# Fitting a minibinder to a helical face of a Phytophthora polyprotein

The site on the target, a Phytophthora polyprotein or possibly one domain of it, posed a problem of mixed chemistry. Alanine, leucine and methionine lay among lysines, histidines and glutamines, so a binder had to cover nonpolar surface without stranding polar groups away from water.

Target sequence: MGIFRFNDGQDKELLRELITKKPFAAAYGETMQSWGSVAAALSQAIGVEVYTKQVRDRLAVLMKNLAAGERRSAIGSGIEESLDANDVQSHYDEINGLVSKYAALESMHLQHKRTQAIKRSAKQRTSMSVPPGP

Starting binder, 86 residues: SPGEERRAQEAEKERLLIELSKLMAEFFKYDDDPGTTRAQWQSLLGKVNSLIRRLQSLYRRSGDPDVRHYITVAKLMRMVIREALQ

Every complex here was modelled, and every binding outcome was computed from those models rather than measured.

At the start, Met24, Phe27 and Phe28 on the binder's first helix and Val73 and Met77 on its third surrounded target Met108. Binder Asp31 and Asp32 formed salt bridges with target Lys22. Each round made swaps in the current lead, the best binder so far, and was judged against it.

## Round 1: leucine 17 to threonine, methionine 79 to histidine

The Thr17/His79 variant was predicted to bind worse. Threonine kept leucine's contact with target Thr115, while histidine lost methionine's faint contact with target Ser100 and Ala104. Both swaps reduced hydrophobicity, a possible cause, and neither was kept.

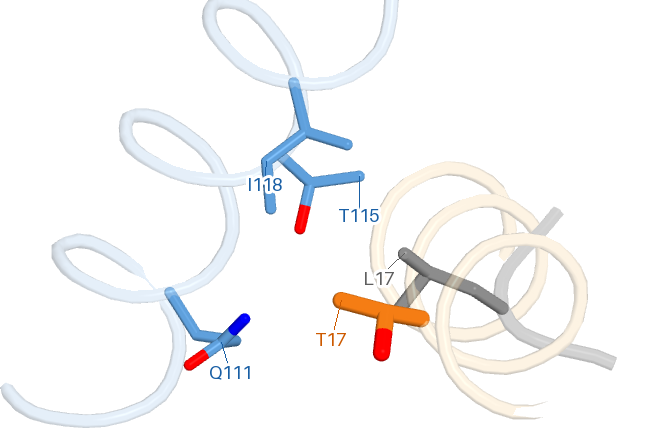
Leucine 17 to threonine near target Gln111, Thr115 and Ile118, with the old side chain gray, the new orange and target residues blue. These views use one predicted model apiece and draw its polar contacts as dashes; the text follows the consensus of the predictions, so the two can differ.

## Round 2: tyrosine 70 to methionine, valine 73 to histidine

With these swaps, the binder was expected to bind far less readily. Both original residues had touched target Gln111, and Val73 also met target Met108. The variant had no reliable placement, perhaps because histidine was too bulky or polar there.

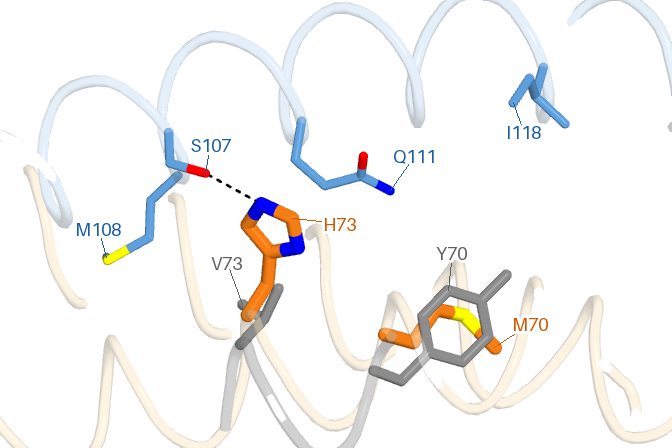
Valine 73 to histidine and tyrosine 70 to methionine, with target Ser107, Met108, Gln111 and Ile118.

## Round 3: leucine 20 to lysine, phenylalanine 27 to tyrosine

Within the binder, these changes sharply decreased predicted affinity. Leu20 had lacked a lasting contact, whereas Phe27 had rested against target Leu105 and Met108. No dependable complex emerged. A buried hydroxyl could explain that, as could lysine disturbing the binder's fold.

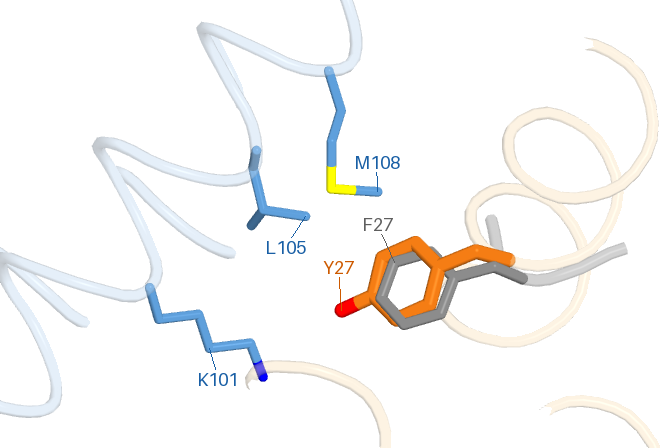
Phenylalanine 27 to tyrosine, with target Lys101, Leu105 and Met108.

## Round 4: phenylalanine 28 to glutamine

The prediction for Gln28 read: probably a worse binder. The ring had covered target Met108 and His109, and without it the binder's placement became uncertain. Glutamine presumably could not replace that packing in this design.

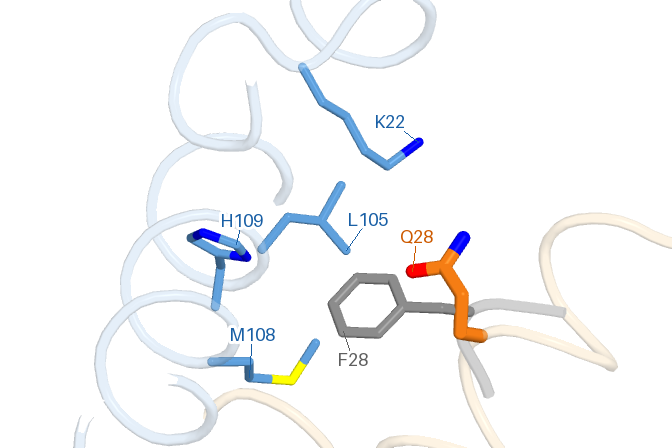
Phenylalanine 28 to glutamine, with target Lys22, Leu105, Met108 and His109.

## Round 5: serine 21 to asparagine, valine 73 to alanine

Under these swaps, the modelled interaction was disfavoured. Binder position 21 shifted from target Thr115 to His112, and alanine reached target Gln111 but no longer Met108. Either change could have mattered, and the starting design remained the current lead.

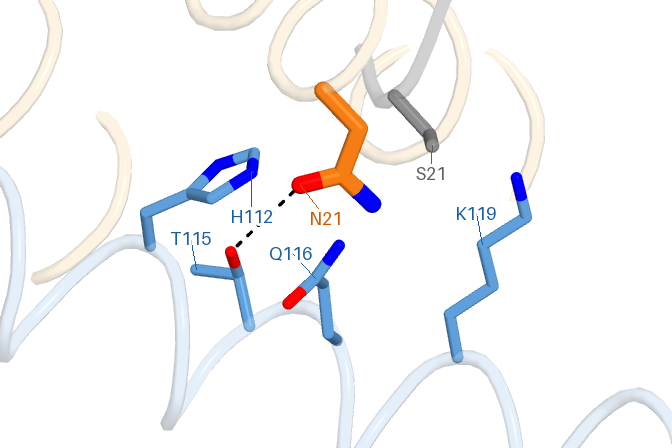
Serine 21 to asparagine, with target His112, Thr115, Gln116 and Lys119.

## Round 6: leucine 76 to alanine, valine 80 to leucine

The binder bearing Ala76 and Leu80 far outperformed the current lead in prediction and replaced it. Val80 had only grazed target Lys101 and Ala104; leucine settled against both and target Leu105. Position 76 still met target Ala104, while binder Asp31 lost its salt bridge. Leucine's longer reach was the likelier cause, though it was not tested alone.

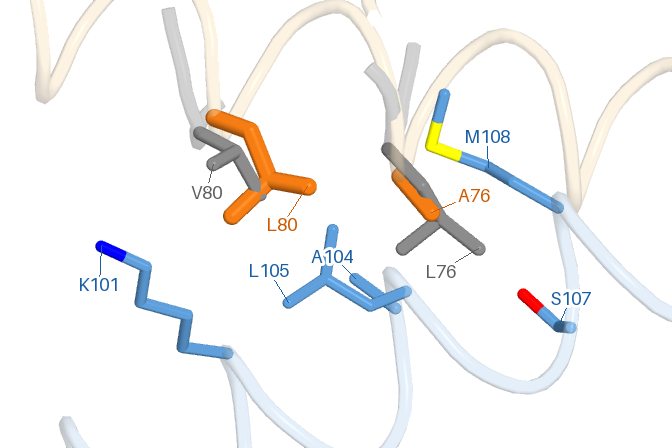
Valine 80 to leucine and leucine 76 to alanine, with target Lys101, Ala104, Leu105, Ser107 and Met108.

## Round 7: methionine 24 to isoleucine, alanine 76 to leucine

The Ile24/Leu76 variant was predicted to bind better and was carried forward. Both positions kept their target partners: Met108, Gln111 and His112 for 24, Ala104 for 76. Binder Ser21 gained a backbone hydrogen bond with target His112, and binder Phe28 reached target Lys22 and Leu105, suggesting that the pair seated the first helix more closely.

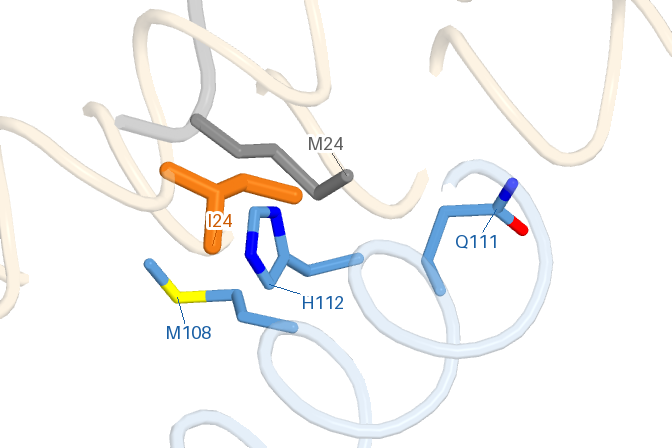
Methionine 24 to isoleucine, with target Met108, Gln111 and His112.

## Round 8: isoleucine 24 to arginine, leucine 76 to phenylalanine

Carrying Arg24 and Phe76, the binder was expected to bind far less readily. It could not be placed with confidence. Arginine probably fitted poorly where isoleucine had nestled among target Met108, Gln111 and His112, although the ring facing target Ala104 may have contributed.

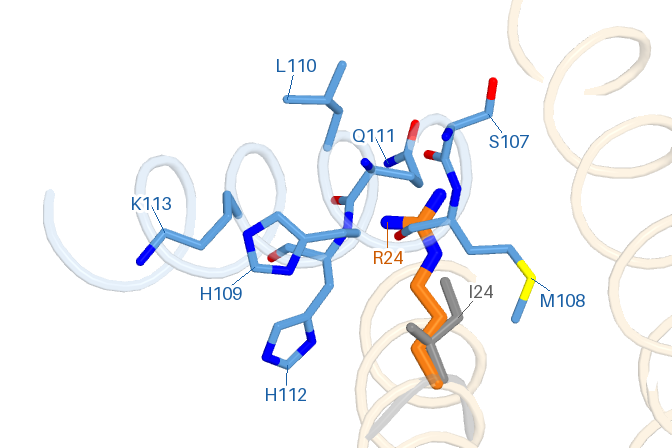
Isoleucine 24 to arginine, overlaid on the earlier design's pose, with target Ser107 through Lys113.

## Round 9: aspartate 31 to phenylalanine

The change to Phe31 increased predicted affinity and was kept. In the current lead, aspartate had again paired with target Lys22; the ring instead lay against target Ile19, Lys101 and Leu105. Burying this nonpolar surface, which can include lysine's hydrocarbon stem, was apparently worth more than the salt bridge.

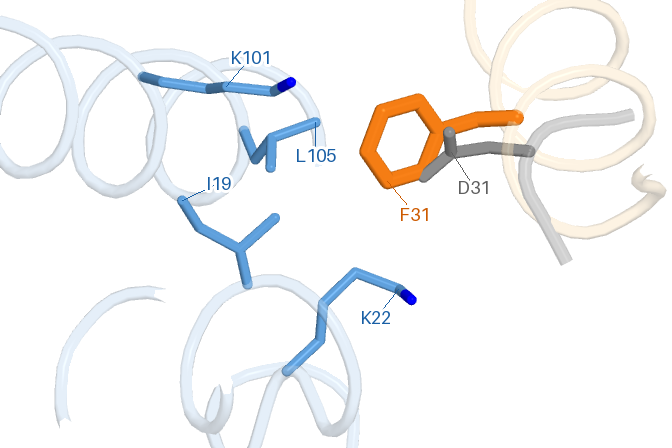
Aspartate 31 to phenylalanine, with target Ile19, Lys22, Lys101 and Leu105.

## Round 10: phenylalanine 31 to valine, methionine 77 to isoleucine

The prediction for Val31 with Ile77 read: probably a much worse binder. Valine lost the ring's contacts and merely brushed target Lys22. Ile77 still touched target Met108, as binder Leu80 now did too. Valine looked too short, but a cost from isoleucine could not be excluded.

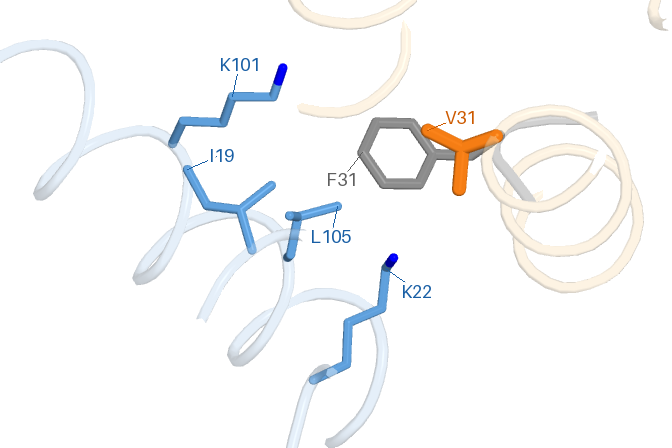
Phenylalanine 31 to valine, with target Ile19, Lys22, Lys101 and Leu105.

## Round 11: isoleucine 24 to valine

With Val24, the modelled interaction was essentially unaffected. The smaller branched side chain released target Gln111 but held Met108 and His112, which seemed sufficient. The current lead kept isoleucine.

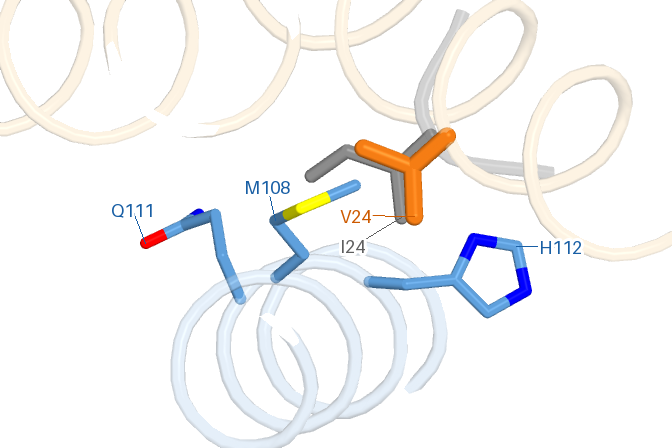
Isoleucine 24 to valine, with target Met108, Gln111 and His112.

## Round 12: serine 21 to aspartate, arginine 60 to glutamate

The binder bearing Asp21 and Glu60 performed like the current lead in prediction and was not adopted. Like serine, aspartate met target His112 and Thr115, adding a hydrogen bond to target Gln116 and a salt bridge to Lys119. Position 60, on the second helix, stayed off the interface. Binder Glu83 gained packing against target Lys101, while binder Ile24 lost target His112. The new polar contacts may only have repaid the cost of shedding water.

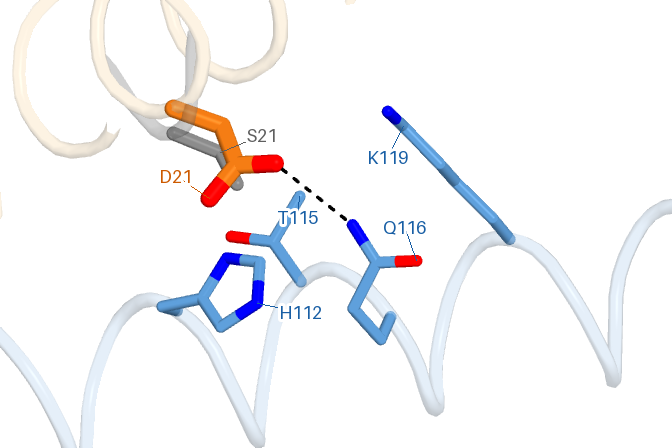
Serine 21 to aspartate, with target His112, Thr115, Gln116 and Lys119.

## Round 13: isoleucine 24 to glutamate, leucine 76 to phenylalanine

The Glu24/Phe76 variant was predicted to bind worse. Glutamate lost target Gln111, kept Met108 and His112, and hydrogen-bonded to the latter's backbone. Phe76 touched target Ser107 as well as Ala104, and binder Glu83 leaned on target Lys101. Partly burying a charge plausibly outweighed these additions.

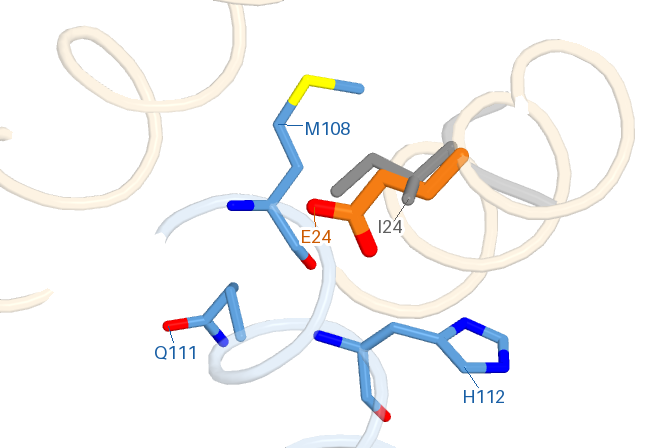
Isoleucine 24 to glutamate, with target Met108, Gln111 and His112.

## Round 14: isoleucine 18 to phenylalanine, phenylalanine 28 to glutamate

The prediction for Phe18 with Glu28 read: probably a neutral change. Ile18 had skimmed target Lys119, whereas phenylalanine covered it and target Thr115. Position 28 traded packing against target Lys22, Leu105, Met108 and His109 for a hydrogen bond to His109. Gain and loss may have cancelled, and neither swap was kept.

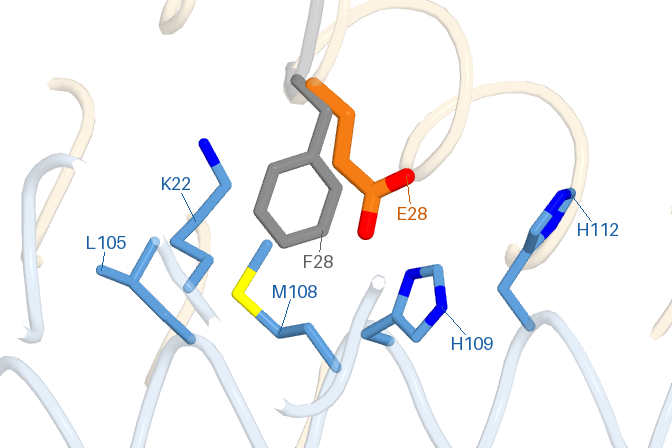
Phenylalanine 28 to glutamate, with target Lys22, Leu105, Met108, His109 and His112.

## Round 15: serine 21 to tyrosine, methionine 77 to isoleucine

Together, these changes greatly decreased predicted affinity, leaving no trustworthy complex. Tyrosine may have crowded serine's place beside target His112 and Thr115. However, Ile77, replacing a methionine that touched target Met108, had also featured in round 10 and remained a suspect.

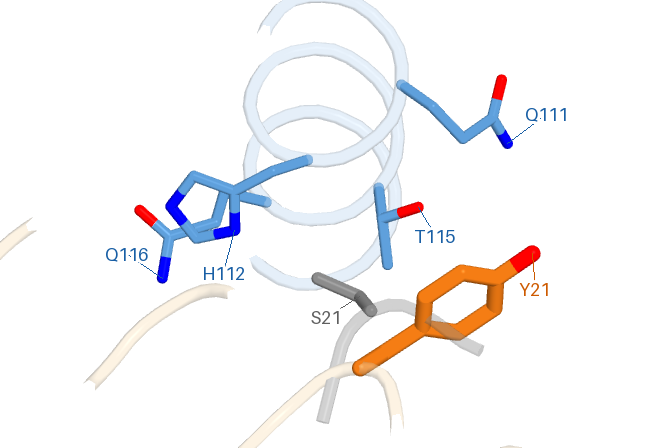
Serine 21 to tyrosine, with target Gln111, His112, Thr115 and Gln116.

## Round 16: tyrosine 70 to alanine

With Ala70, the binder was expected to bind about as before. Target Gln111 lost the ring and its hydrogen bond from binder His69, but gained binder Leu20. Binder Leu17 also left target Thr115. These contacts seemed replaceable, though the current lead retained tyrosine.

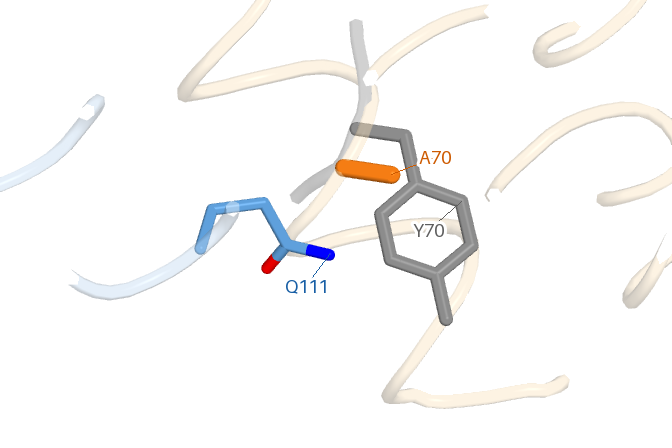
Tyrosine 70 to alanine, with target Gln111.

## Round 17: serine 21 to lysine, phenylalanine 31 to isoleucine

Under these swaps, the modelled interaction was strongly disfavoured. The binder sat differently, with Lys21 against target Gln111 instead of His112 and Thr115, and Ile31 without a stable partner. Losing the ring, or bringing positive charge near target Lys119, could have been responsible.

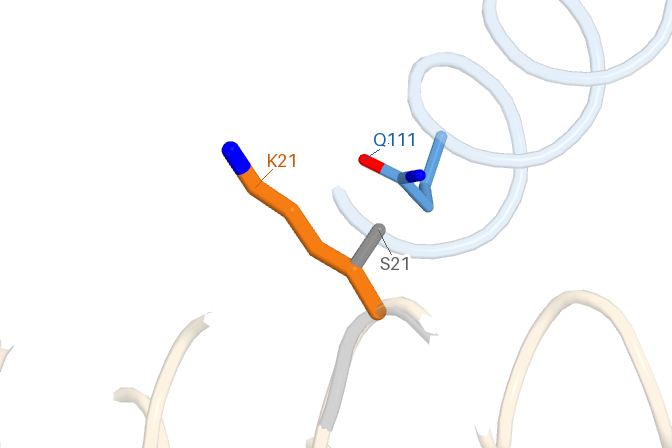
Serine 21 to lysine, with target Gln111 and the earlier binder overlaid on the variant's pose.

## Round 18: leucine 76 to tyrosine

The binder bearing Tyr76 performed like the current lead in prediction. The ring kept leucine's contact with target Ala104 and added Ser107, suggesting spare room but little reward for filling it. Leucine stayed.

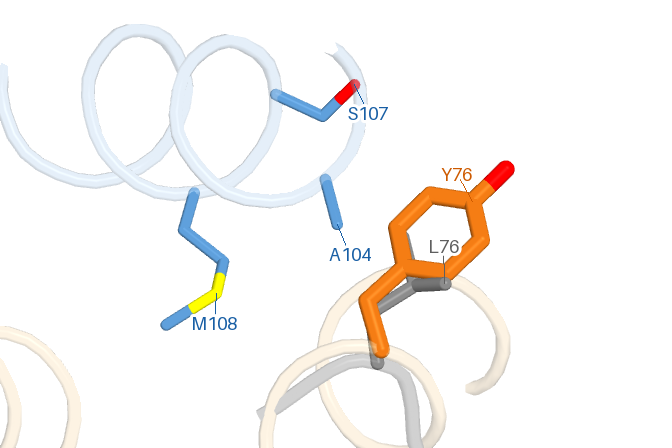
Leucine 76 to tyrosine, with target Ala104, Ser107 and Met108.

## The resulting design

The best design came from round 9 and was predicted to bind far better than the start. It carried methionine 24 to isoleucine, aspartate 31 to phenylalanine and valine 80 to leucine. Its confidently modelled interface included salt bridges from binder Asp32 to target Lys22 and from binder Glu83 to target Lys101.

Final sequence: SPGEERRAQEAEKERLLIELSKLIAEFFKYFDDPGTTRAQWQSLLGKVNSLIRRLQSLYRRSGDPDVRHYITVAKLMRMLIREALQ

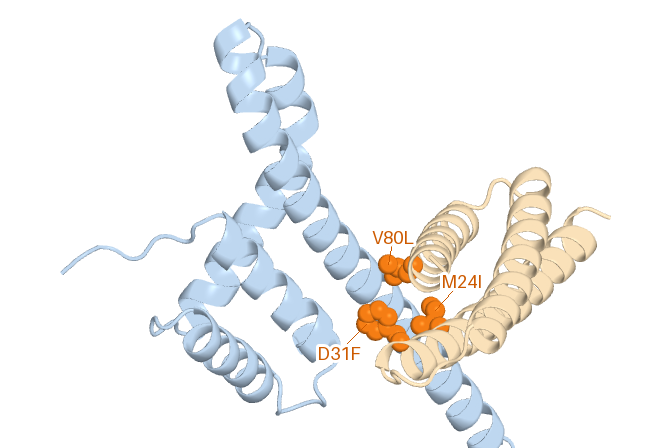
The whole final complex, with the target pale blue, the binder pale orange and side chains differing from the start as orange spheres.

## What this target wants from a binder

The predictions favoured a continuous nonpolar face, with binder positions 24, 27, 28, 73 and 77 enclosing target Met108, extended by Phe31 and Leu80 toward target Lys101 and Leu105. Phenylalanine at 31 was the only gain isolated by a single swap. Position 24 suited isoleucine or valine. Phenylalanine beat glutamine at 28, although glutamate was tolerated in a later design alongside Phe18. Position 21 accepted the small polar serine or aspartate, while 70 and 76 allowed more variety.

The predictions argued against charge at 24, branched aliphatic residues at 31, long or bulky side chains at 21, and replacing Phe27, Val73 or Met77, though each warning rested on paired swaps. Extra polar contacts at the rim did not reliably raise predicted affinity; covering nonpolar surface with a side chain of suitable reach was the better-supported approach.